The binder covered a stretch of β-sheet and its adjoining loops on the single-stranded DNA-binding protein of Nitrosomonas, a surface where aliphatic and aromatic side chains lie among histidines and charged residues. It was a 63-residue minibinder with one short strand followed by two helices. All structures and effects on binding described here came from computational prediction, and none was measured in an experiment.

Target sequence: MLNKVHIIGYLGSNPDIRYSQGGTAIANLRIATSERWKKDGEKKEKTEWHTVVLFDKLAELAKQYLQKGSLVYIEGKLQTRSWDKDGEERFTTEIMAESMKMLPGNNGNKSKGGHSQQNDRPF

Starting binder sequence: SHYHHFGMYETNSRRGFERFLRMLEDQIRELEEEGDPDDAGLIAALREIYASKRREYARFLAQ

Co-folded model of the target and the binder:
């Protein structure tokens, strides 16, 4: 059975970076995607949130280059894990990233917030 | 409503792959219609992804 997912979306927060005991970098991203459809001639929109986990060099790239508002393209796999809460089994589904591409975004290239003079030339 | 996750439908079906391709087409079209010159880089990146995945989809169908 094929387990592959493609996702394009915006980071809702800065990446959460940690390191394993073996020194492996691990980044967690919270990514927003939008779903659109029509019902009775009206456009509808719903935002979905996804947790994406990156390891090693992908995690280091996320640490170095991504921030809240960054637009990314990710290919990966769904992974569902369970845990126990007060005797009840609960499930969490995450995307385990296998590749990532940073996409040019309006927010990433225009105003940077409070750190730099506005310059509208992307490089 | 049948389409809740833009990138989540690639796990085991042609339908998921086709929805991803359609999402890319729609995003490119919307950006081109807005006409913001600052979006040229994003449009180019999405077109490259689309072309690559279109080719991958054709190979998938040939099996």
């Amino acid at each position: 059975m094929l387990n592959k997912v493609h996702i394009i979306g915006y980071l809702g927060s800065n990446p959460d970076i940690r390191y394993s005991q073996g020194g492996t970098a691990i980044a967690n991203l919270r990514i927003a995607t939008s779903e659109r459809w029509k019902k009775d001639g009206e456009k509808k929109e719903k935002t979905e949130w996804h947790t994406v986990v990156l390891f090693d060099k992908l995690a280091e790239l996320a640490k170095q280059y991504l921030q809240k508002g960054s637009l990314v393209y990710i290919e990966g796999k769904l992974q569902t894990r369970s845990w126990d809460k007060d005797g009840e089994e609960r499930f969490t589904t995450e995307i385990m990233a296998e590749s990532m591409k940073m996409l040019p975004g309006n927010n990433g290239n225009k105003s940077k917030g409070g750190h730099s003079q506005q310059n509208d030339r992307p490089f | 409503s049948h389409y809740h996750h833009f990138g989540m439908y690639e796990t085991n079906s042609r339908r998921g792959f086709e929805r991803f391709l359609r999402m890319l087409e729609d995003q490119i079209r919307e950006l081109e219609e807005e006409g913001d010159p600052d979006d040229a880089g994003l449009i180019a990146a999405l077109r490259e992804i689309y072309a690559s995945k279109r080719r991958e989809y054709a190979r998938f169908l040939a099996q």

In the starting model, Met8 and Glu10 of the binder's strand lay against target Val5, while binder Phe20 in helix 1 and Ile49 in helix 2 met target Tyr73. Each mutant was compared with the parent sequence, meaning the best design at that point. Below, target residues are labelled as such, and all others belong to the binder.

## Mutant 1: positions 6 and 20

Phe6→Ile with Phe20→Met was predicted to destabilize the complex greatly. Phe6, in the loop before the strand, had only grazed target Thr33 and Ser34, whereas Phe20 had rested against target His6 and Tyr73. The mutant could not be placed reliably. Losing ring-to-ring packing at position 20 was a plausible cause, but the mutations were not separated.

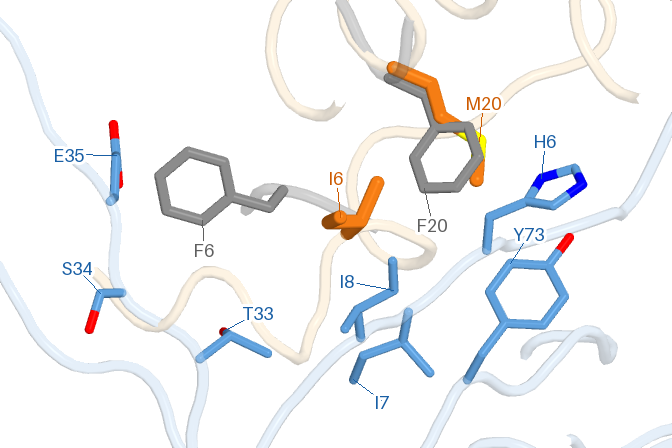
Phe6→Ile and Phe20→Met laid onto the parent's pose, with old side chains gray, new ones orange, and target residues, including His6, Thr33, Ser34 and Tyr73, blue. Dashes in these pictures mark polar contacts in a single prediction; some don't hold up in repeat predictions, and the text doesn't count them.

## Mutant 2: positions 38 and 53

Asp38→Glu and Lys53→Ile, both in helix 2, gave a predicted gain. Asp38 had formed a salt bridge with target Lys110, which Glu38 did not keep. Lys53 had paired with target Glu75 but also sat near the positive target Lys4; Ile53 merely brushed target His6 and Tyr73. Relief of that repulsion, with a new salt bridge from Glu48 to target Lys101, may have outweighed the lost pairs. This mutant became the parent sequence.

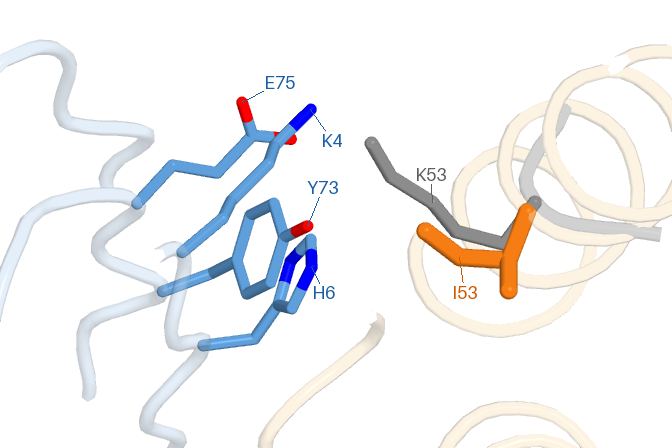
Lys53→Ile beside target Lys4, His6, Tyr73 and Glu75.

## Mutant 3: positions 38 and 49

The mutant carrying Glu38→Ile and Ile49→Val was predicted to bind much worse. Ile38 gained contact with target Lys110 and Val49 still met target Tyr73, but Leu42 lost its packing against target Leu103. Valine is one carbon smaller than isoleucine and may have seated helix 2 less snugly, despite several new contacts elsewhere.

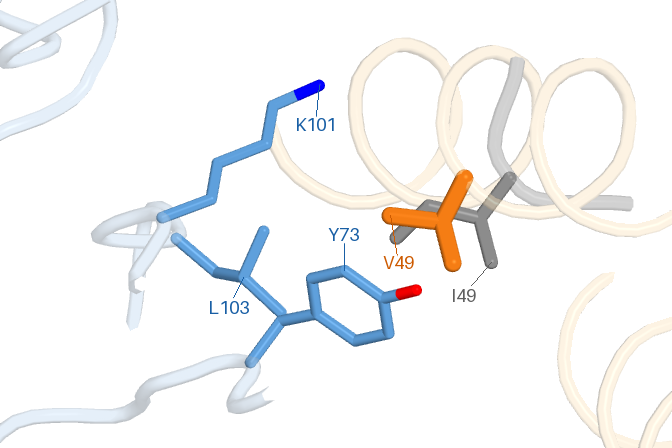
Ile49→Val with target Tyr73, Lys101 and Leu103.

## Mutant 4: positions 6 and 20

A large predicted loss followed Phe6→Leu with Phe20→Tyr. In the current parent, Phe6 lay against target Ile8 and Leu71, and Phe20 against target His6 and Tyr73. No dependable binding mode emerged for the mutant. Leucine lacks the broad face of a ring, and tyrosine adds a hydroxyl that is costly to bury, so either could have been responsible.

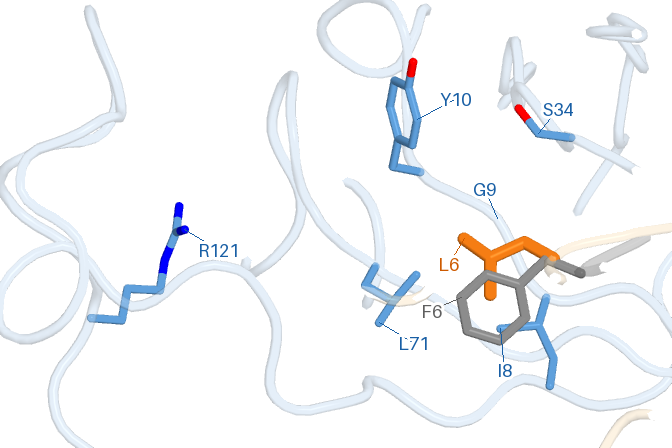
Phe6→Leu near target Ile8, Tyr10 and Leu71.

## Mutant 5: positions 20 and 24

Combining Phe20→Tyr and Leu24→Phe in helix 1 was predicted to destabilize the complex severely. Leu24, one turn from Phe20, had lightly touched target Ile8. Enlarging both residues may have crowded the helix face lying over target His6 and Tyr73, although the mutant's position was too uncertain to show this.

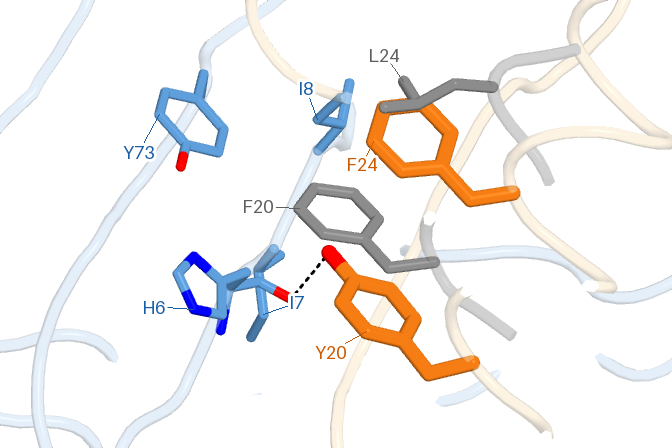
Phe20→Tyr and Leu24→Phe with target His6, Ile7, Ile8 and Tyr73.

## Mutant 6: position 49

Ile49→Phe alone produced a large predicted loss. Isoleucine had packed against target Tyr73, and with phenylalanine there was no longer a credible arrangement of the complex. Both residues are hydrophobic, so the likely problem was shape: a rigid ring may not fit where a compact, branched side chain did.

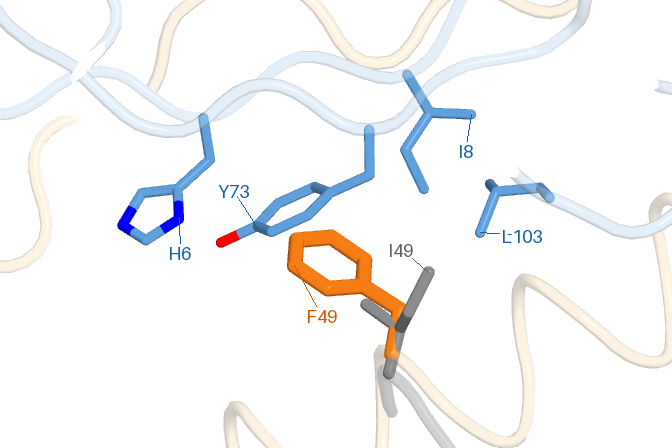
Ile49→Phe among target His6, Ile8, Tyr73 and Leu103.

## Mutant 7: positions 8 and 11

With Met8→Arg and Thr11→Gly, the design was predicted to bind worse. Met8 had nestled against target His50 and Ile95, whereas Arg8 only skimmed target His6, Ile7 and Thr33, perhaps because its charge suited that site poorly. Gly11, just past the strand, kept the backbone hydrogen bond to target Lys4 but lost threonine's packing and hydrogen bond with target His6. The binder also shifted, and Glu10 left target Val5.

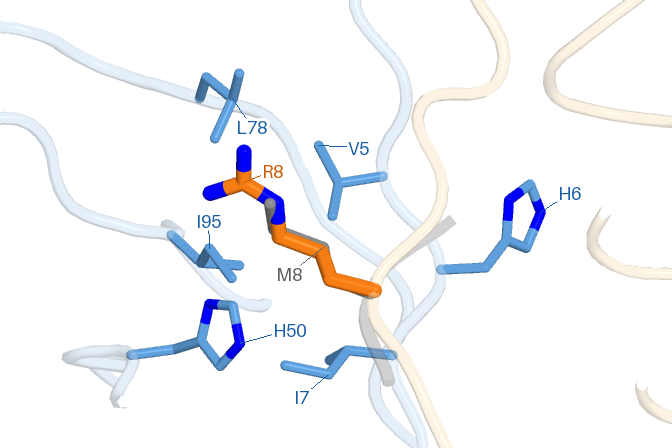
Met8→Arg with target His6, Ile7, His50 and Ile95.

## Mutant 8: position 46

Leu46→Met in helix 2 was predicted to destabilize the complex. Leucine's light touch on target Ile8 disappeared, as did the packing of Met8 against target His50. So marginal a contact suggested an indirect role for leucine, possibly in bracing the binder's own fold.

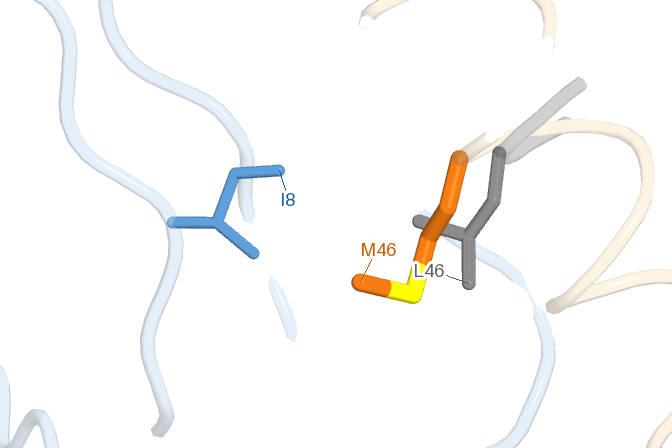
Leu46→Met next to target Ile8.

## Mutant 9: positions 11 and 20

Thr11→Asn together with Phe20→Tyr brought a large predicted loss. Both original residues had contacted target His6, and the mutant had no trustworthy placement. Tyr20 had now fared badly with three different partners, which cast suspicion on its hydroxyl without isolating it.

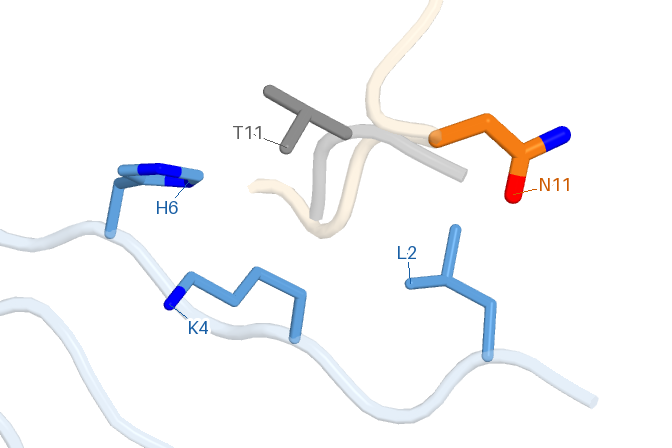
Thr11→Asn near target Leu2, Lys4 and His6.

## Mutant 10: positions 6 and 24

Phe6→Met and Leu24→Asn yielded a mutant predicted to bind far worse. Phe6 had covered target Ile8 and Leu71, with Leu24 at the edge of that patch. The new contacts could not be established, but a flexible chain and a polar amide would probably shield this nonpolar surface less well.

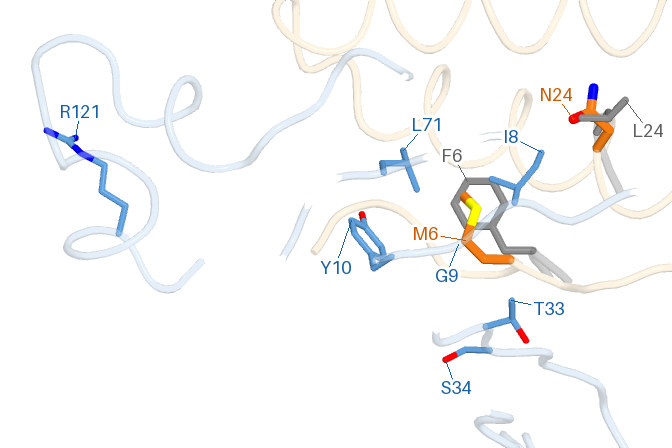
Phe6→Met and Leu24→Asn with target Ile8, Tyr10 and Leu71.

## Mutant 11: position 46

Leu46→Val resulted in a predicted loss. Valine made no lasting contact with target Ile8, and Phe20 came away from target Tyr73. Since both the longer methionine and the shorter valine fell short, leucine's particular shape seemed to matter more than hydrophobicity alone.

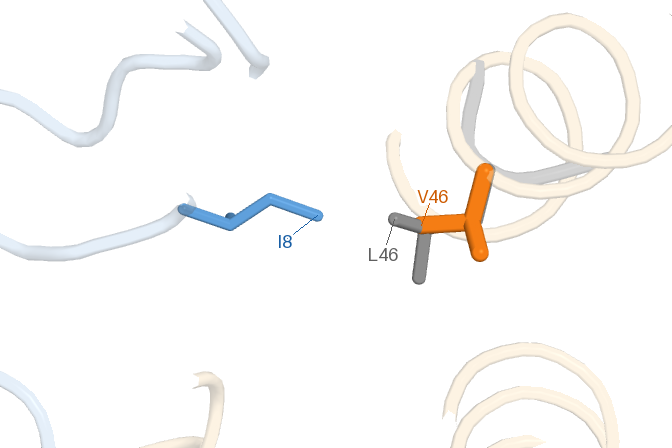
Leu46→Val next to target Ile8.

## Mutant 12: position 38

Glu38→Lys left predicted binding essentially unchanged. Neither side chain engaged the target consistently, and tolerance of a charge reversal suggested a position facing solvent. The parent sequence kept Glu38.

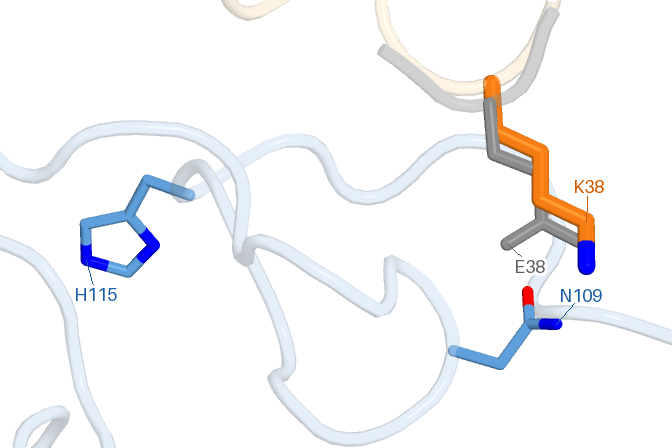
Glu38→Lys with target Asn109 and His115.

## Mutant 13: positions 30 and 49

Glu30→Phe plus Ile49→Val was predicted to destabilize the complex strongly. Glu30 in helix 1 had formed a salt bridge with target Arg36, while Phe30 found no steady partner. Val49 stayed on target Tyr73, but Met8 lost target His50. Both mutants containing Val49 had suffered large predicted losses, hinting that a contact can persist yet fit less well.

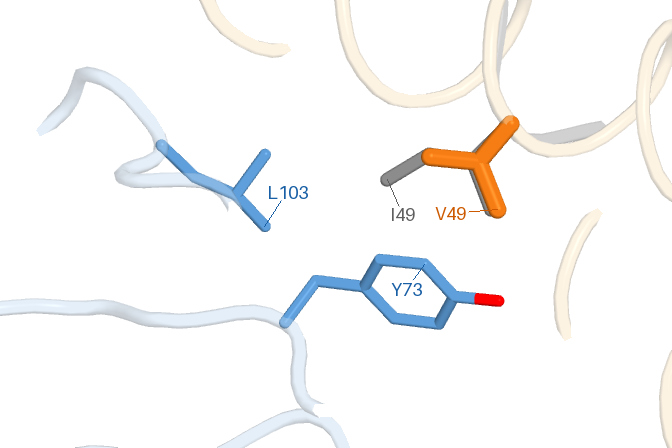
Ile49→Val beside target Tyr73 and Leu103.

## Mutant 14: position 30

Glu30→Asp was predicted to be about neutral. The shorter acid gave up the salt bridge with target Arg36, and Glu56 no longer sat near the like charge of target Glu75. Either the bridge contributed little or the changes offset each other. Glu30 was retained.

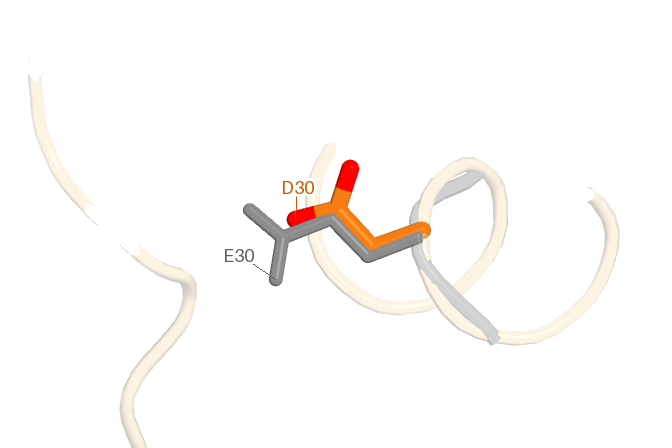
Glu30→Asp with the old binder laid onto the new pose and no target residue near enough to draw.

## Mutant 15: positions 11 and 38

The pair Thr11→Asn and Glu38→Ala gave a predicted loss. Ala38, like glutamate, stayed clear of the target. Asn11 only grazed target Leu2, giving up threonine's hydrogen bonds to target Lys4 and His6. Backbone bonds from Gly7 to target Ile8 and from Tyr9 to target His6 also vanished. Position 11 was the likelier cause, as threonine appeared to fasten one end of the strand pairing.

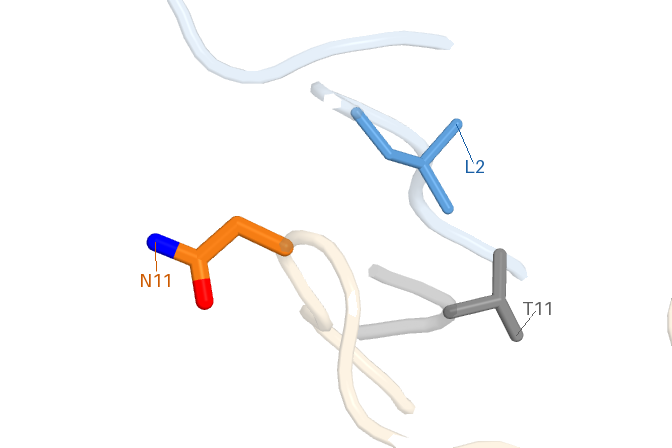
Thr11→Asn near target Leu2, with the old binder laid onto the new pose.

## Mutant 16: positions 31 and 45

Leu31→Phe with Ala45→Gly was predicted to stabilize the complex. Position 31 in helix 1 had no steady target contact before or after. In helix 2, Ala45 had brushed target Lys101, Leu103 and Pro104, and Gly45 still brushed the first two. Glu48 now packed against target Lys101, and Ile49 against target Leu103. Glycine usually weakens a helix, but removing a methyl group may have let this one settle closer. Both mutations entered the parent sequence, their separate effects unknown.

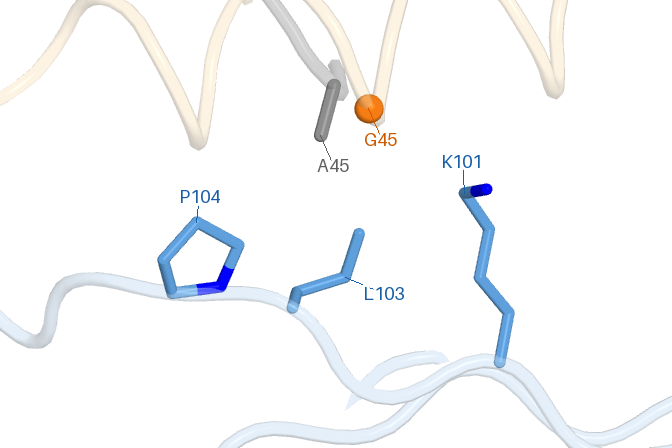
Ala45→Gly facing target Lys101, Leu103 and Pro104.

## Mutant 17: positions 3 and 49

Introducing Tyr3→Gln and Ile49→Met caused a large predicted loss. Tyr3, in the N-terminal loop, had made a backbone hydrogen bond with target Arg36, and Ile49 had fitted among target Tyr73, Lys101 and Leu103. The mutant's docking was unresolved. Glutamine can make the same backbone bond, so suspicion leaned toward the unbranched methionine, in keeping with earlier replacements of Ile49.

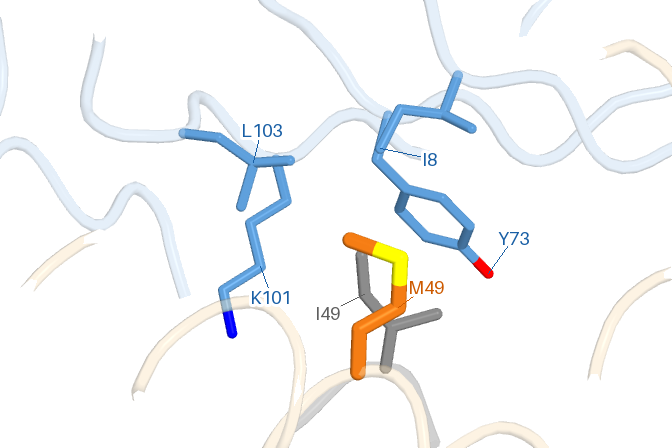
Ile49→Met among target Ile8, Tyr73, Lys101 and Leu103.

## Mutant 18: position 31

With Phe31→Ile alone, the design was predicted to bind better. Neither residue held a contact with the target, but the N-terminal loop gained several: Tyr3 packed against target Tyr10, the His4 backbone hydrogen-bonded to that same residue, and His5 bonded to target Ser34. The effect was presumably indirect, through packing within the binder. Ile31 was carried into the parent sequence.

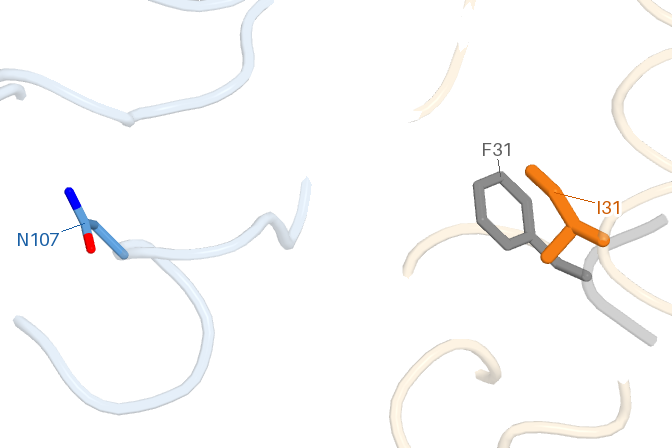
Phe31→Ile with target Asn107.

## Mutant 19: positions 6 and 12

Phe6→Leu with Asn12→Ser was predicted to destabilize the complex greatly. Leu6 left the patch formed by target Ile8 and Leu71 and scarcely reached target Thr33 and Glu35, while the loop's new contacts with target Tyr10 and Ser34 disappeared. Ser12, in the loop after the strand, lay more fully against target Leu2 than asparagine had. The pattern suggested that the Phe6 ring had anchored the N-terminal loop.

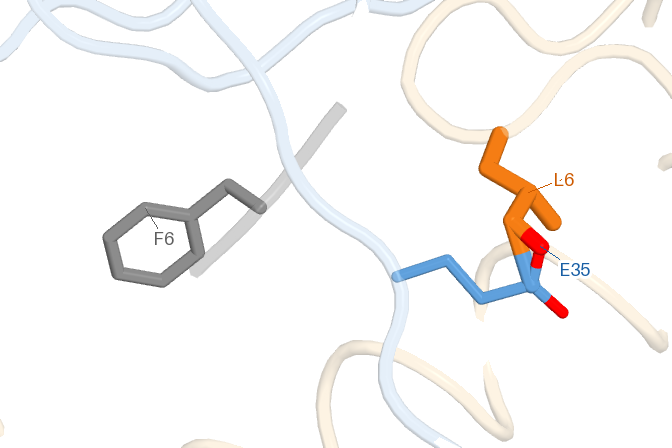
Phe6→Leu near target Glu35, with the old binder laid onto the new pose.

## What the target wanted from a binder

The best design was mutant 18, predicted to bind far better than the start. Its net mutations were Leu31→Ile, Asp38→Glu, Ala45→Gly and Lys53→Ile.

Final binder sequence: SHYHHFGMYETNSRRGFERFLRMLEDQIREIEEEGDPEDAGLIAGLREIYASIRREYARFLAQ

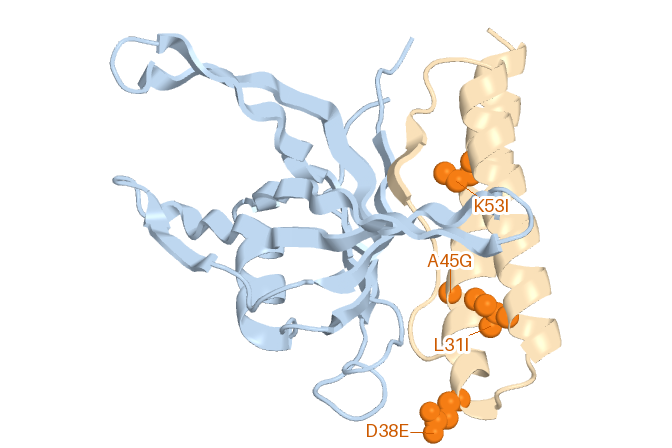
The final complex, with the target pale blue, the binder pale orange and side chains that differ from the start as orange spheres.

The predictions favored a binder that extended the target's sheet, with the backbones of Gly7, Tyr9 and Thr11 bonded to target Ile8, His6 and Lys4. Along this segment they preferred nonpolar Met8 against target Ile7, His50 and Ile95, and threonine at position 11 to engage target His6. Nonpolar packing came from Phe6 on target Ile8 and Leu71, Phe20 on target His6 and Tyr73, and Ile49 on target Tyr73, Lys101 and Leu103. Every mutant altering one of these three suffered a large predicted loss, though only position 49 was changed alone.

Around that core, the predictions favored Leu46, Ile31 and an acidic Glu48 paired with target Lys101, along with a tiny residue at 45 and an uncharged one at 53, each seen only in a double mutant. Position 38 tolerated a charge reversal, and position 30 a shorter acid. The changes to avoid, by these models, were replacing either phenylalanine, reshaping Ile49 or Leu46, and loosening the strand's hold on the target.